# Fitting a nanobody to a TusA family sulfurtransferase

A helix lying beside a strand poses a mixed chemical problem. At this site on a TusA family sulfurtransferase from Nitrospirota, greasy methionines sat among acidic side chains and exposed backbone, so a binder had to cover hydrophobic surface without stranding polar groups.

Target sequence: MGNDMKVDKTLDIKGLSAQRLKEVTQEILNMMAKGQILRVIADNAETDMAISMVCEHLGCRLLSMEQDGGVVCLTIMK

Starting nanobody: EVQLVESGGGLVQAGGSLRLSCAASGFTVSSNNMYWYRQAPGKEREWVAAIRSDGDIKYADSVKGRFTISRDNSKNTVYLQMNSLKPEDTAVYYCNVLVRRDDRPYERYWGQGTQVTVSS

The predicted pose of the binder on its target:
Amino acid sequence: MGNDMKVDKTLDIKGLSAQRLKEVTQEILNMMAKGQILRVIADNAETDMAISMVCEHLGCRLLSMEQDGGVVCLTIMK
Amino acid sequence: EVQLVESGGGLVQAGGSLRLSCAASGFTVSSNNMYWYRQAPGKEREWVAAIRSDGDIKYADSVKGRFTISRDNSKNTVYLQMNSLKPEDTAVYYCNVLVRRDDRPYERYWGQGTQVTVSS
């Protein structure tokens, strides 16, 4: 079983506001090719909701979420 | 079918209290991150509180110390206890969830909202 998903880009954006987190993530996703994988690491209390809003707006797929306390790691397919 | 139903809103004097409920069906509240948002007239919807599946709880700065989010897993319901209410808390309050079903990507669901009006 192959569990390794090729991650095309990683964004470590801890410390950002929810608005800046959305802006940065949207900017990066807009530059990515369809089917590419973005990994986002953030610590805002709204991270998963903010990222889900970006994904819905752009038509991207939020594939997975891992969380440990205040840190969230999300995997998005363009 | 995922459904969220808010209740408990109403008119209250400044300094008063209300408890909002969000009854959920189609998913288990304890297994998902649950959120409260609010939207005042003419403003964008803003985050208020979160309770994560791992038990982590967070609040917006504007409500810390006054609002308490909680859940009752036996009733599949999330609550927002609102104390020391101010006119600035006047808004429609929404609960929402980000949930993954089967092999599908995560999807957001919102309730219909419940109106909270705080008079001075």

Numbering ran sequentially along each chain, without an antibody scheme. All structures and binding effects came from computer modelling, and none was measured. At each step, a script made one or more swaps in the incumbent, the best design so far.

## Step 1: N96T/L98S/Y106G

Put simply, N96T/L98S/Y106G was predicted to make the nanobody stick far less tightly. In CDR3, N96 had rested on target M49, and L98 on D48, S52, L62 and M65. Y106 had covered target L62 through M65 and shared a backbone hydrogen bond with L62. The variant could not be placed reliably. Shrinking two large side chains probably cost buried surface, though no swap could be blamed individually.

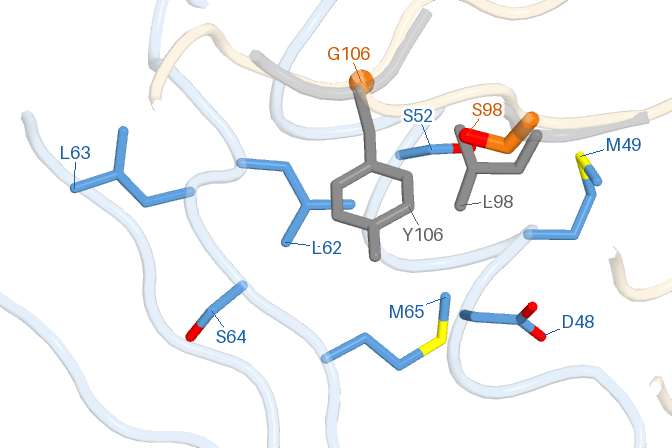
Y106G and L98S overlaid on the earlier pose near target D48, S52 and L62 through M65, with old side chains gray, new ones orange and target residues blue. The close-ups each come from a single predicted structure, whose polar contacts are dashed; some don't hold up in repeat predictions, and the text doesn't count them.

## Step 2: D56N/Y106F/R108P

Against the incumbent, D56N/Y106F/R108P came out worse in predicted binding. CDR2's D56 had only grazed target G69 and G70, while CDR3's R108 had lain across M49, S52 and M53 and formed a salt bridge with E56. Y106F removed just a hydroxyl, so proline seemed the likelier culprit, but no dependable pose emerged to check this.

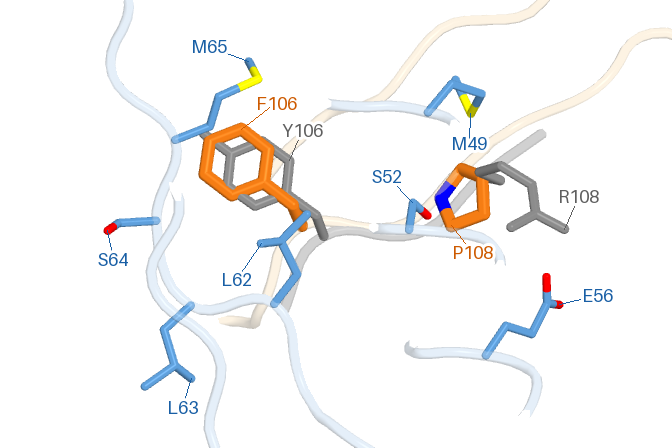
Y106F and R108P beside target M49, S52, E56 and L62 through M65.

## Step 3: D103P

D103P amounted to a large predicted downgrade. This CDR3 position had no steady hold on the target, so lost contacts offered no explanation. Docking became uncertain, perhaps because proline restricted the loop's shape.

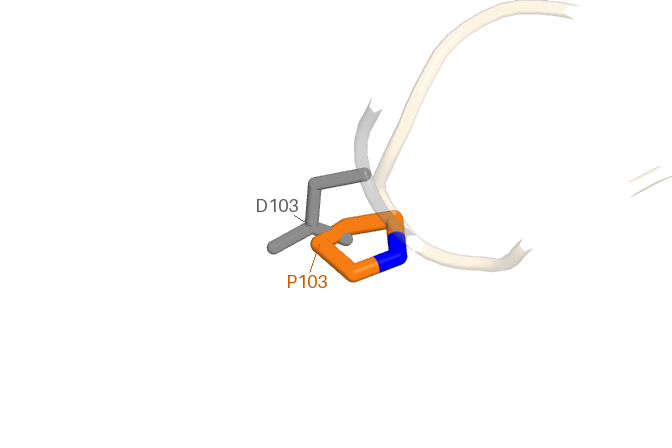
D103P, with no target residue near enough to draw.

## Step 4: I57T/L98H/Y106F

I57T/L98H/Y106F was expected to loosen the nanobody's grip, and yielded no trustworthy pose. CDR2's I57 had made no lasting contact, and Y106 kept its ring. Polar histidine may have been a poor substitute for L98 against target L62 and M65, but its effect was not isolated.

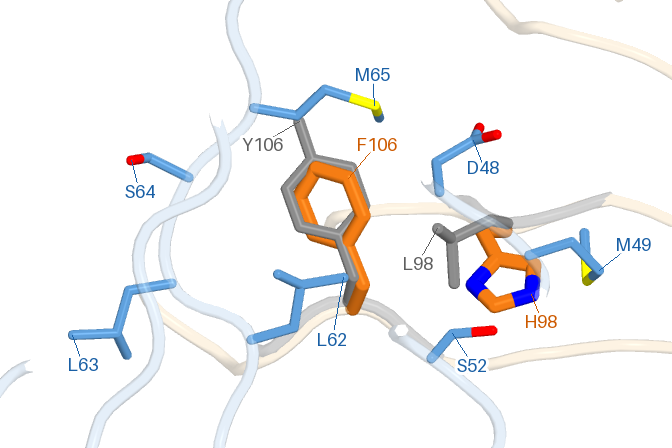
L98H and Y106F overlaid on the earlier pose near target D48, S52, L62 and M65.

## Step 5: R108I

Compared with the incumbent, R108I was predicted to bind better, and it was carried forward. Arginine's salt bridge to target E56 and hydrogen bond to S52 disappeared, but isoleucine still packed against M49, S52, M53 and E56. Elsewhere, binder Y35 stopped packing on target D48, and binder R100 lost a hydrogen bond to the L63 backbone. A compact hydrophobe apparently suited the two methionines well enough to outweigh these losses.

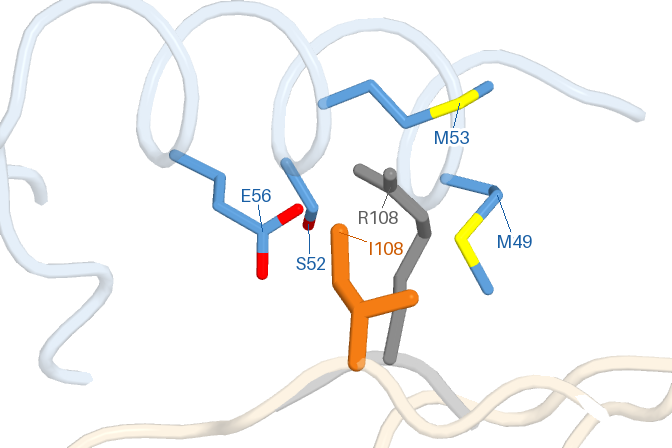
R108I against target M49, S52, M53 and E56.

## Step 6: L98I

The model treated L98I as a downgrade to binding. Isoleucine retained contact with target D48, S52 and M65, but traded L62 for M49. Branching closer to the backbone seemingly drew its bulk toward the helix and away from the strand.

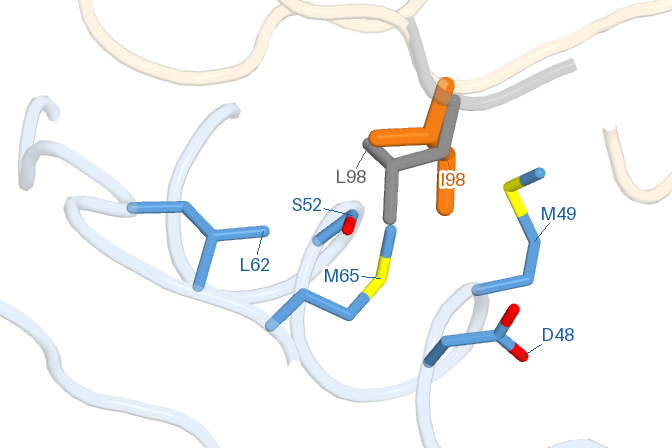
L98I among target D48, M49, S52, L62 and M65.

## Step 7: Y35M

In plain terms, Y35M made predicted binding much weaker. CDR1's Y35 had hydrogen-bonded to target D48 and leaned on M49. Methionine offered hydrophobic bulk but no side-chain donor for the carboxylate, which may explain why the complex could no longer be modelled with confidence.

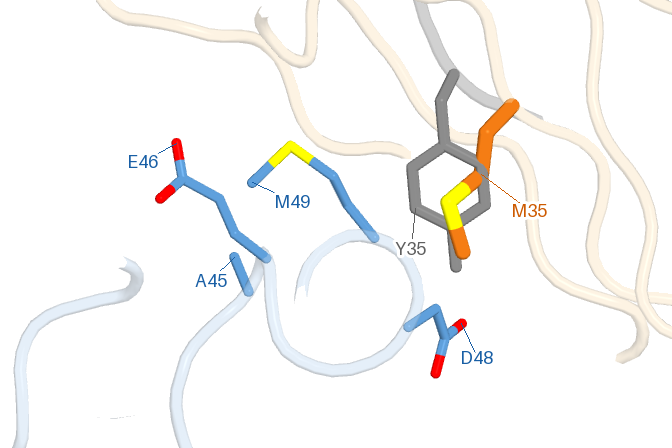
Y35M near target A45, E46, D48 and M49.

## Step 8: L98P

L98P fell far below the incumbent in computed binding, leaving the pose unresolved. Proline probably could not reach across target D48, S52, L62 and M65 as leucine had, and may also have distorted the base of CDR3.

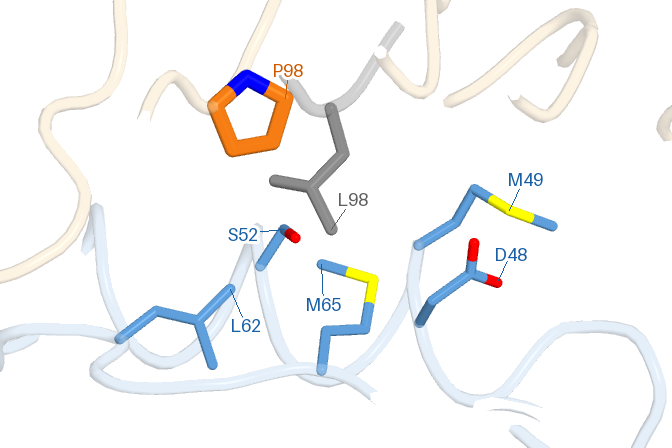
L98P near target D48, M49, S52, L62 and M65.

## Step 9: Y35E

Y35E counted as a severe predicted downgrade, with no reliable docking. Where tyrosine had bonded to target D48 and covered M49, glutamate supplied a negative charge. Losing the donor and repelling D48 plausibly both hurt.

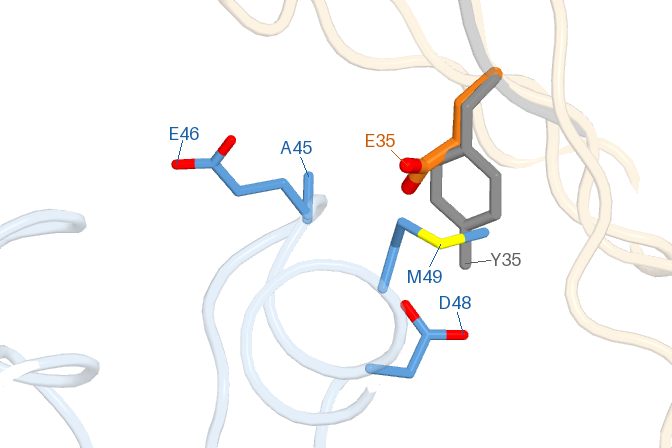
Y35E overlaid on the earlier pose near target A45, E46, D48 and M49.

## Step 10: L98Y

With L98Y, the nanobody was expected to hold on far less tightly, and its placement was uncertain. A broad, rigid ring probably crowded the space leucine had filled between target D48, S52, L62 and M65. Alongside isoleucine and proline, this suggested a strict shape requirement.

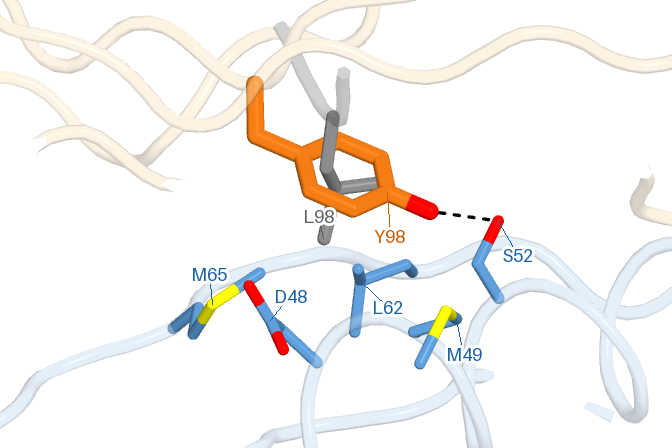
L98Y near target D48, M49, S52, L62 and M65.

## Step 11: S31G/E107P/I108R

Set against the incumbent, S31G/E107P/I108R fared far worse in the prediction. Neither CDR1's S31 nor CDR3's E107 had steadily touched the target, whereas I108 had covered M49, S52, M53 and E56. No convincing pose remained. Since arginine at 108 had docked in the starting design, altered backbone flexibility from proline or glycine may have contributed.

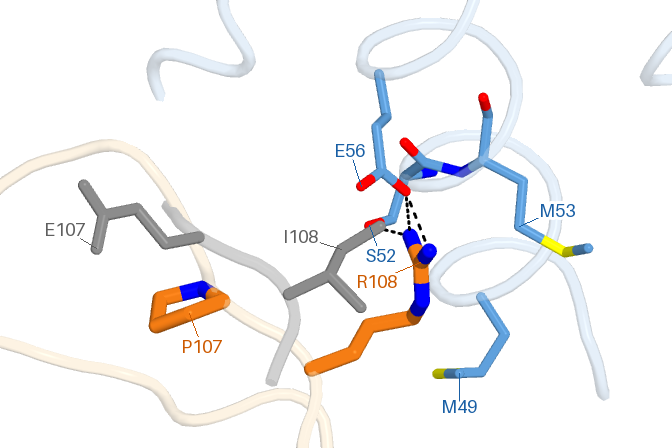
I108R and E107P near target M49, S52, M53 and E56.

## Step 12: S53Y/L98F/Y106S

S53Y/L98F/Y106S was a major downgrade in modelled binding, with no clear pose. CDR2's S53 had by then only brushed target Q67. Phenylalanine may have crowded L98's niche, while serine removed the ring covering target L62 through M65. The individual effects could not be separated.

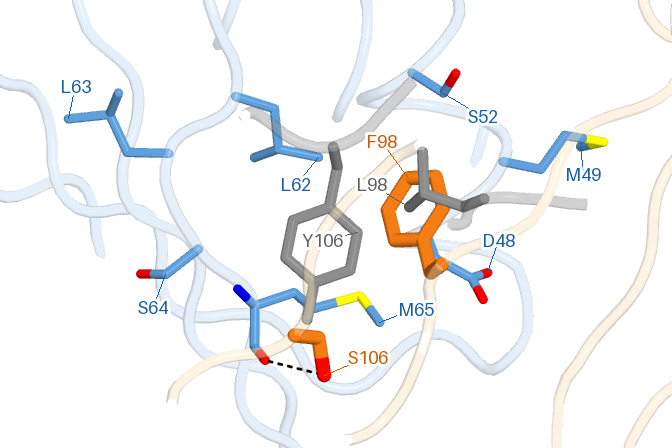
L98F and Y106S near target D48, S52 and L62 through M65.

## Step 13: K58Y

Put simply, K58Y was predicted to tighten binding, and it joined R108I in the incumbent. Both side chains at this CDR2 position packed on target A45, but a flat ring may have covered that methyl group better than flexible lysine. Binder Y35 also regained packing on target D48, while binder S53 and R100 recovered hydrogen bonds to Q67 and the L63 backbone, respectively.

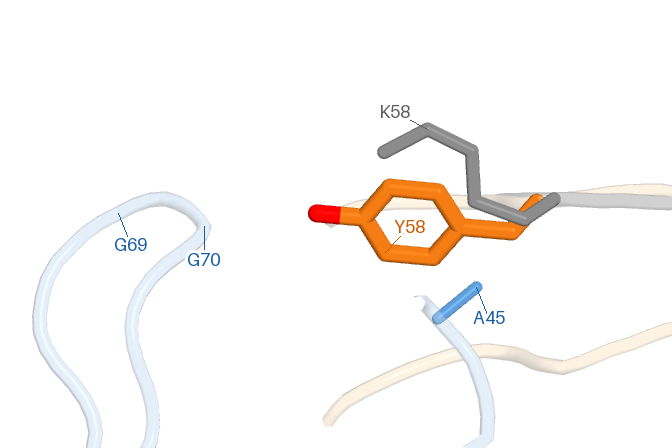
K58Y beside target A45, G69 and G70.

## Step 14: Y35H/S53Y/D54N

Relative to the incumbent, Y35H/S53Y/D54N was predicted to bind far better, and all three swaps were kept. H35 preserved the hydrogen bond to target D48 and the packing on M49, though it no longer packed on D48. Y53 replaced serine's hydrogen bond to target Q67 with packing. CDR2 position 54 had no steady contact before or after.

Binder Y37 gained packing on target E46, as did L98 on M65, while binder R52 lost its bond to the A45 backbone. Unlike methionine or glutamate, histidine offered both a ring and a donor, and its smaller size may have let the surfaces settle together. Still, the credit belonged to the trio.

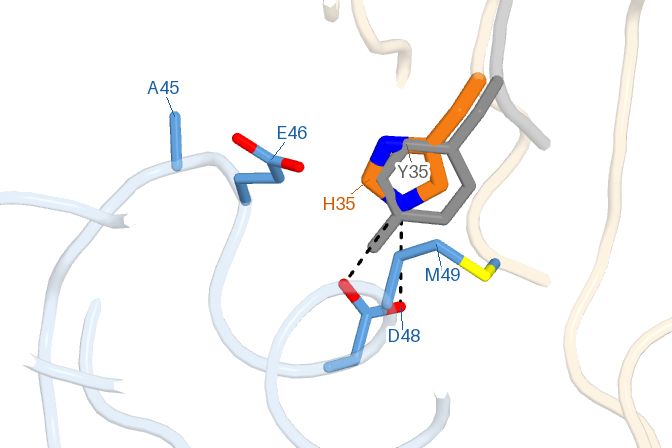
Y35H beside target A45, E46, D48 and M49.

## Step 15: R52H

R52H registered as a steep predicted downgrade. CDR2's R52 had hydrogen-bonded to the backbone of target N44 and G70. Histidine bonded to the A45 backbone instead, and the pose shifted. It probably lacked the reach and multiple donors needed to span both loops.

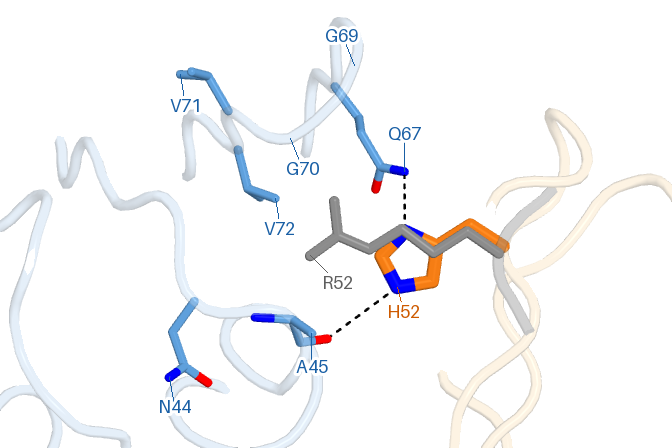
R52H near target N44, A45, Q67, G69 and G70.

## Step 16: V99E

V99E was expected to make the nanobody stick much less tightly, and the model found no secure placement. CDR3's V99 had no persistent target contact, so contacts did not explain this. A new charge beside L98 might have unsettled the loop.

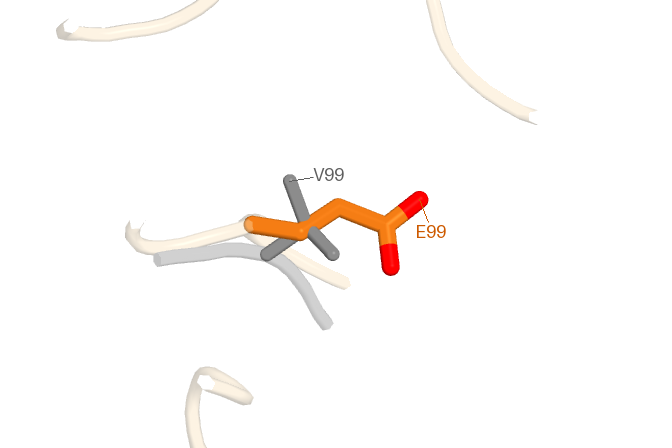
V99E overlaid on the earlier pose, with no target residue close enough to show.

## What this target wanted

The best design came from step 14 and carried Y35H/S53Y/D54N/K58Y/R108I. It had a confidently modelled interface and was predicted to bind far better than the start.

Final nanobody: EVQLVESGGGLVQAGGSLRLSCAASGFTVSSNNMHWYRQAPGKEREWVAAIRYNGDIYYADSVKGRFTISRDNSKNTVYLQMNSLKPEDTAVYYCNVLVRRDDRPYEIYWGQGTQVTVSS

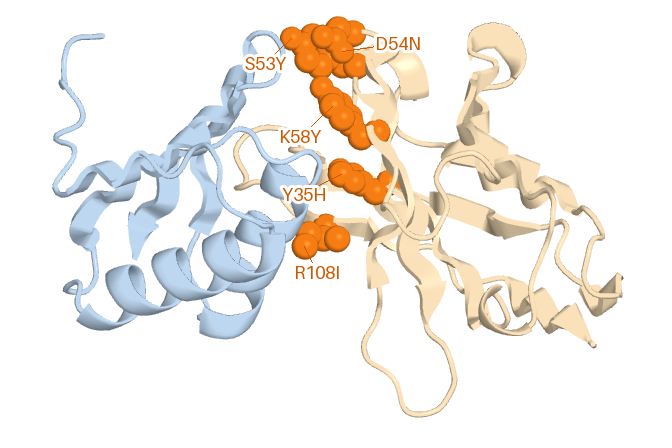
The final complex, with the target pale blue, the binder pale orange and changed side chains as orange spheres.

On the target helix, the predictions favored hydrophobic cover for M49 and M53 and hydrogen-bond donors for D48. Binder I108 supplied cover, helped by Y37, N96 and W110, while N33 and H35 supplied the donors. Between helix and strand, leucine was preferred at binder position 98. Y106 lay along target L62 through M65, although it was never changed alone.

Around the target loops, the predictions favored a long arginine at binder position 52 for the N44 and G70 backbone, and tyrosine at 58 over A45. Y53 against target Q67 was supported only in combination.

They disfavored methionine or glutamate at binder position 35, reshaping L98, shortening R52 to histidine, adding an acid at 99, and introducing proline at the CDR3 positions tried, even those that made no steady contact with the target.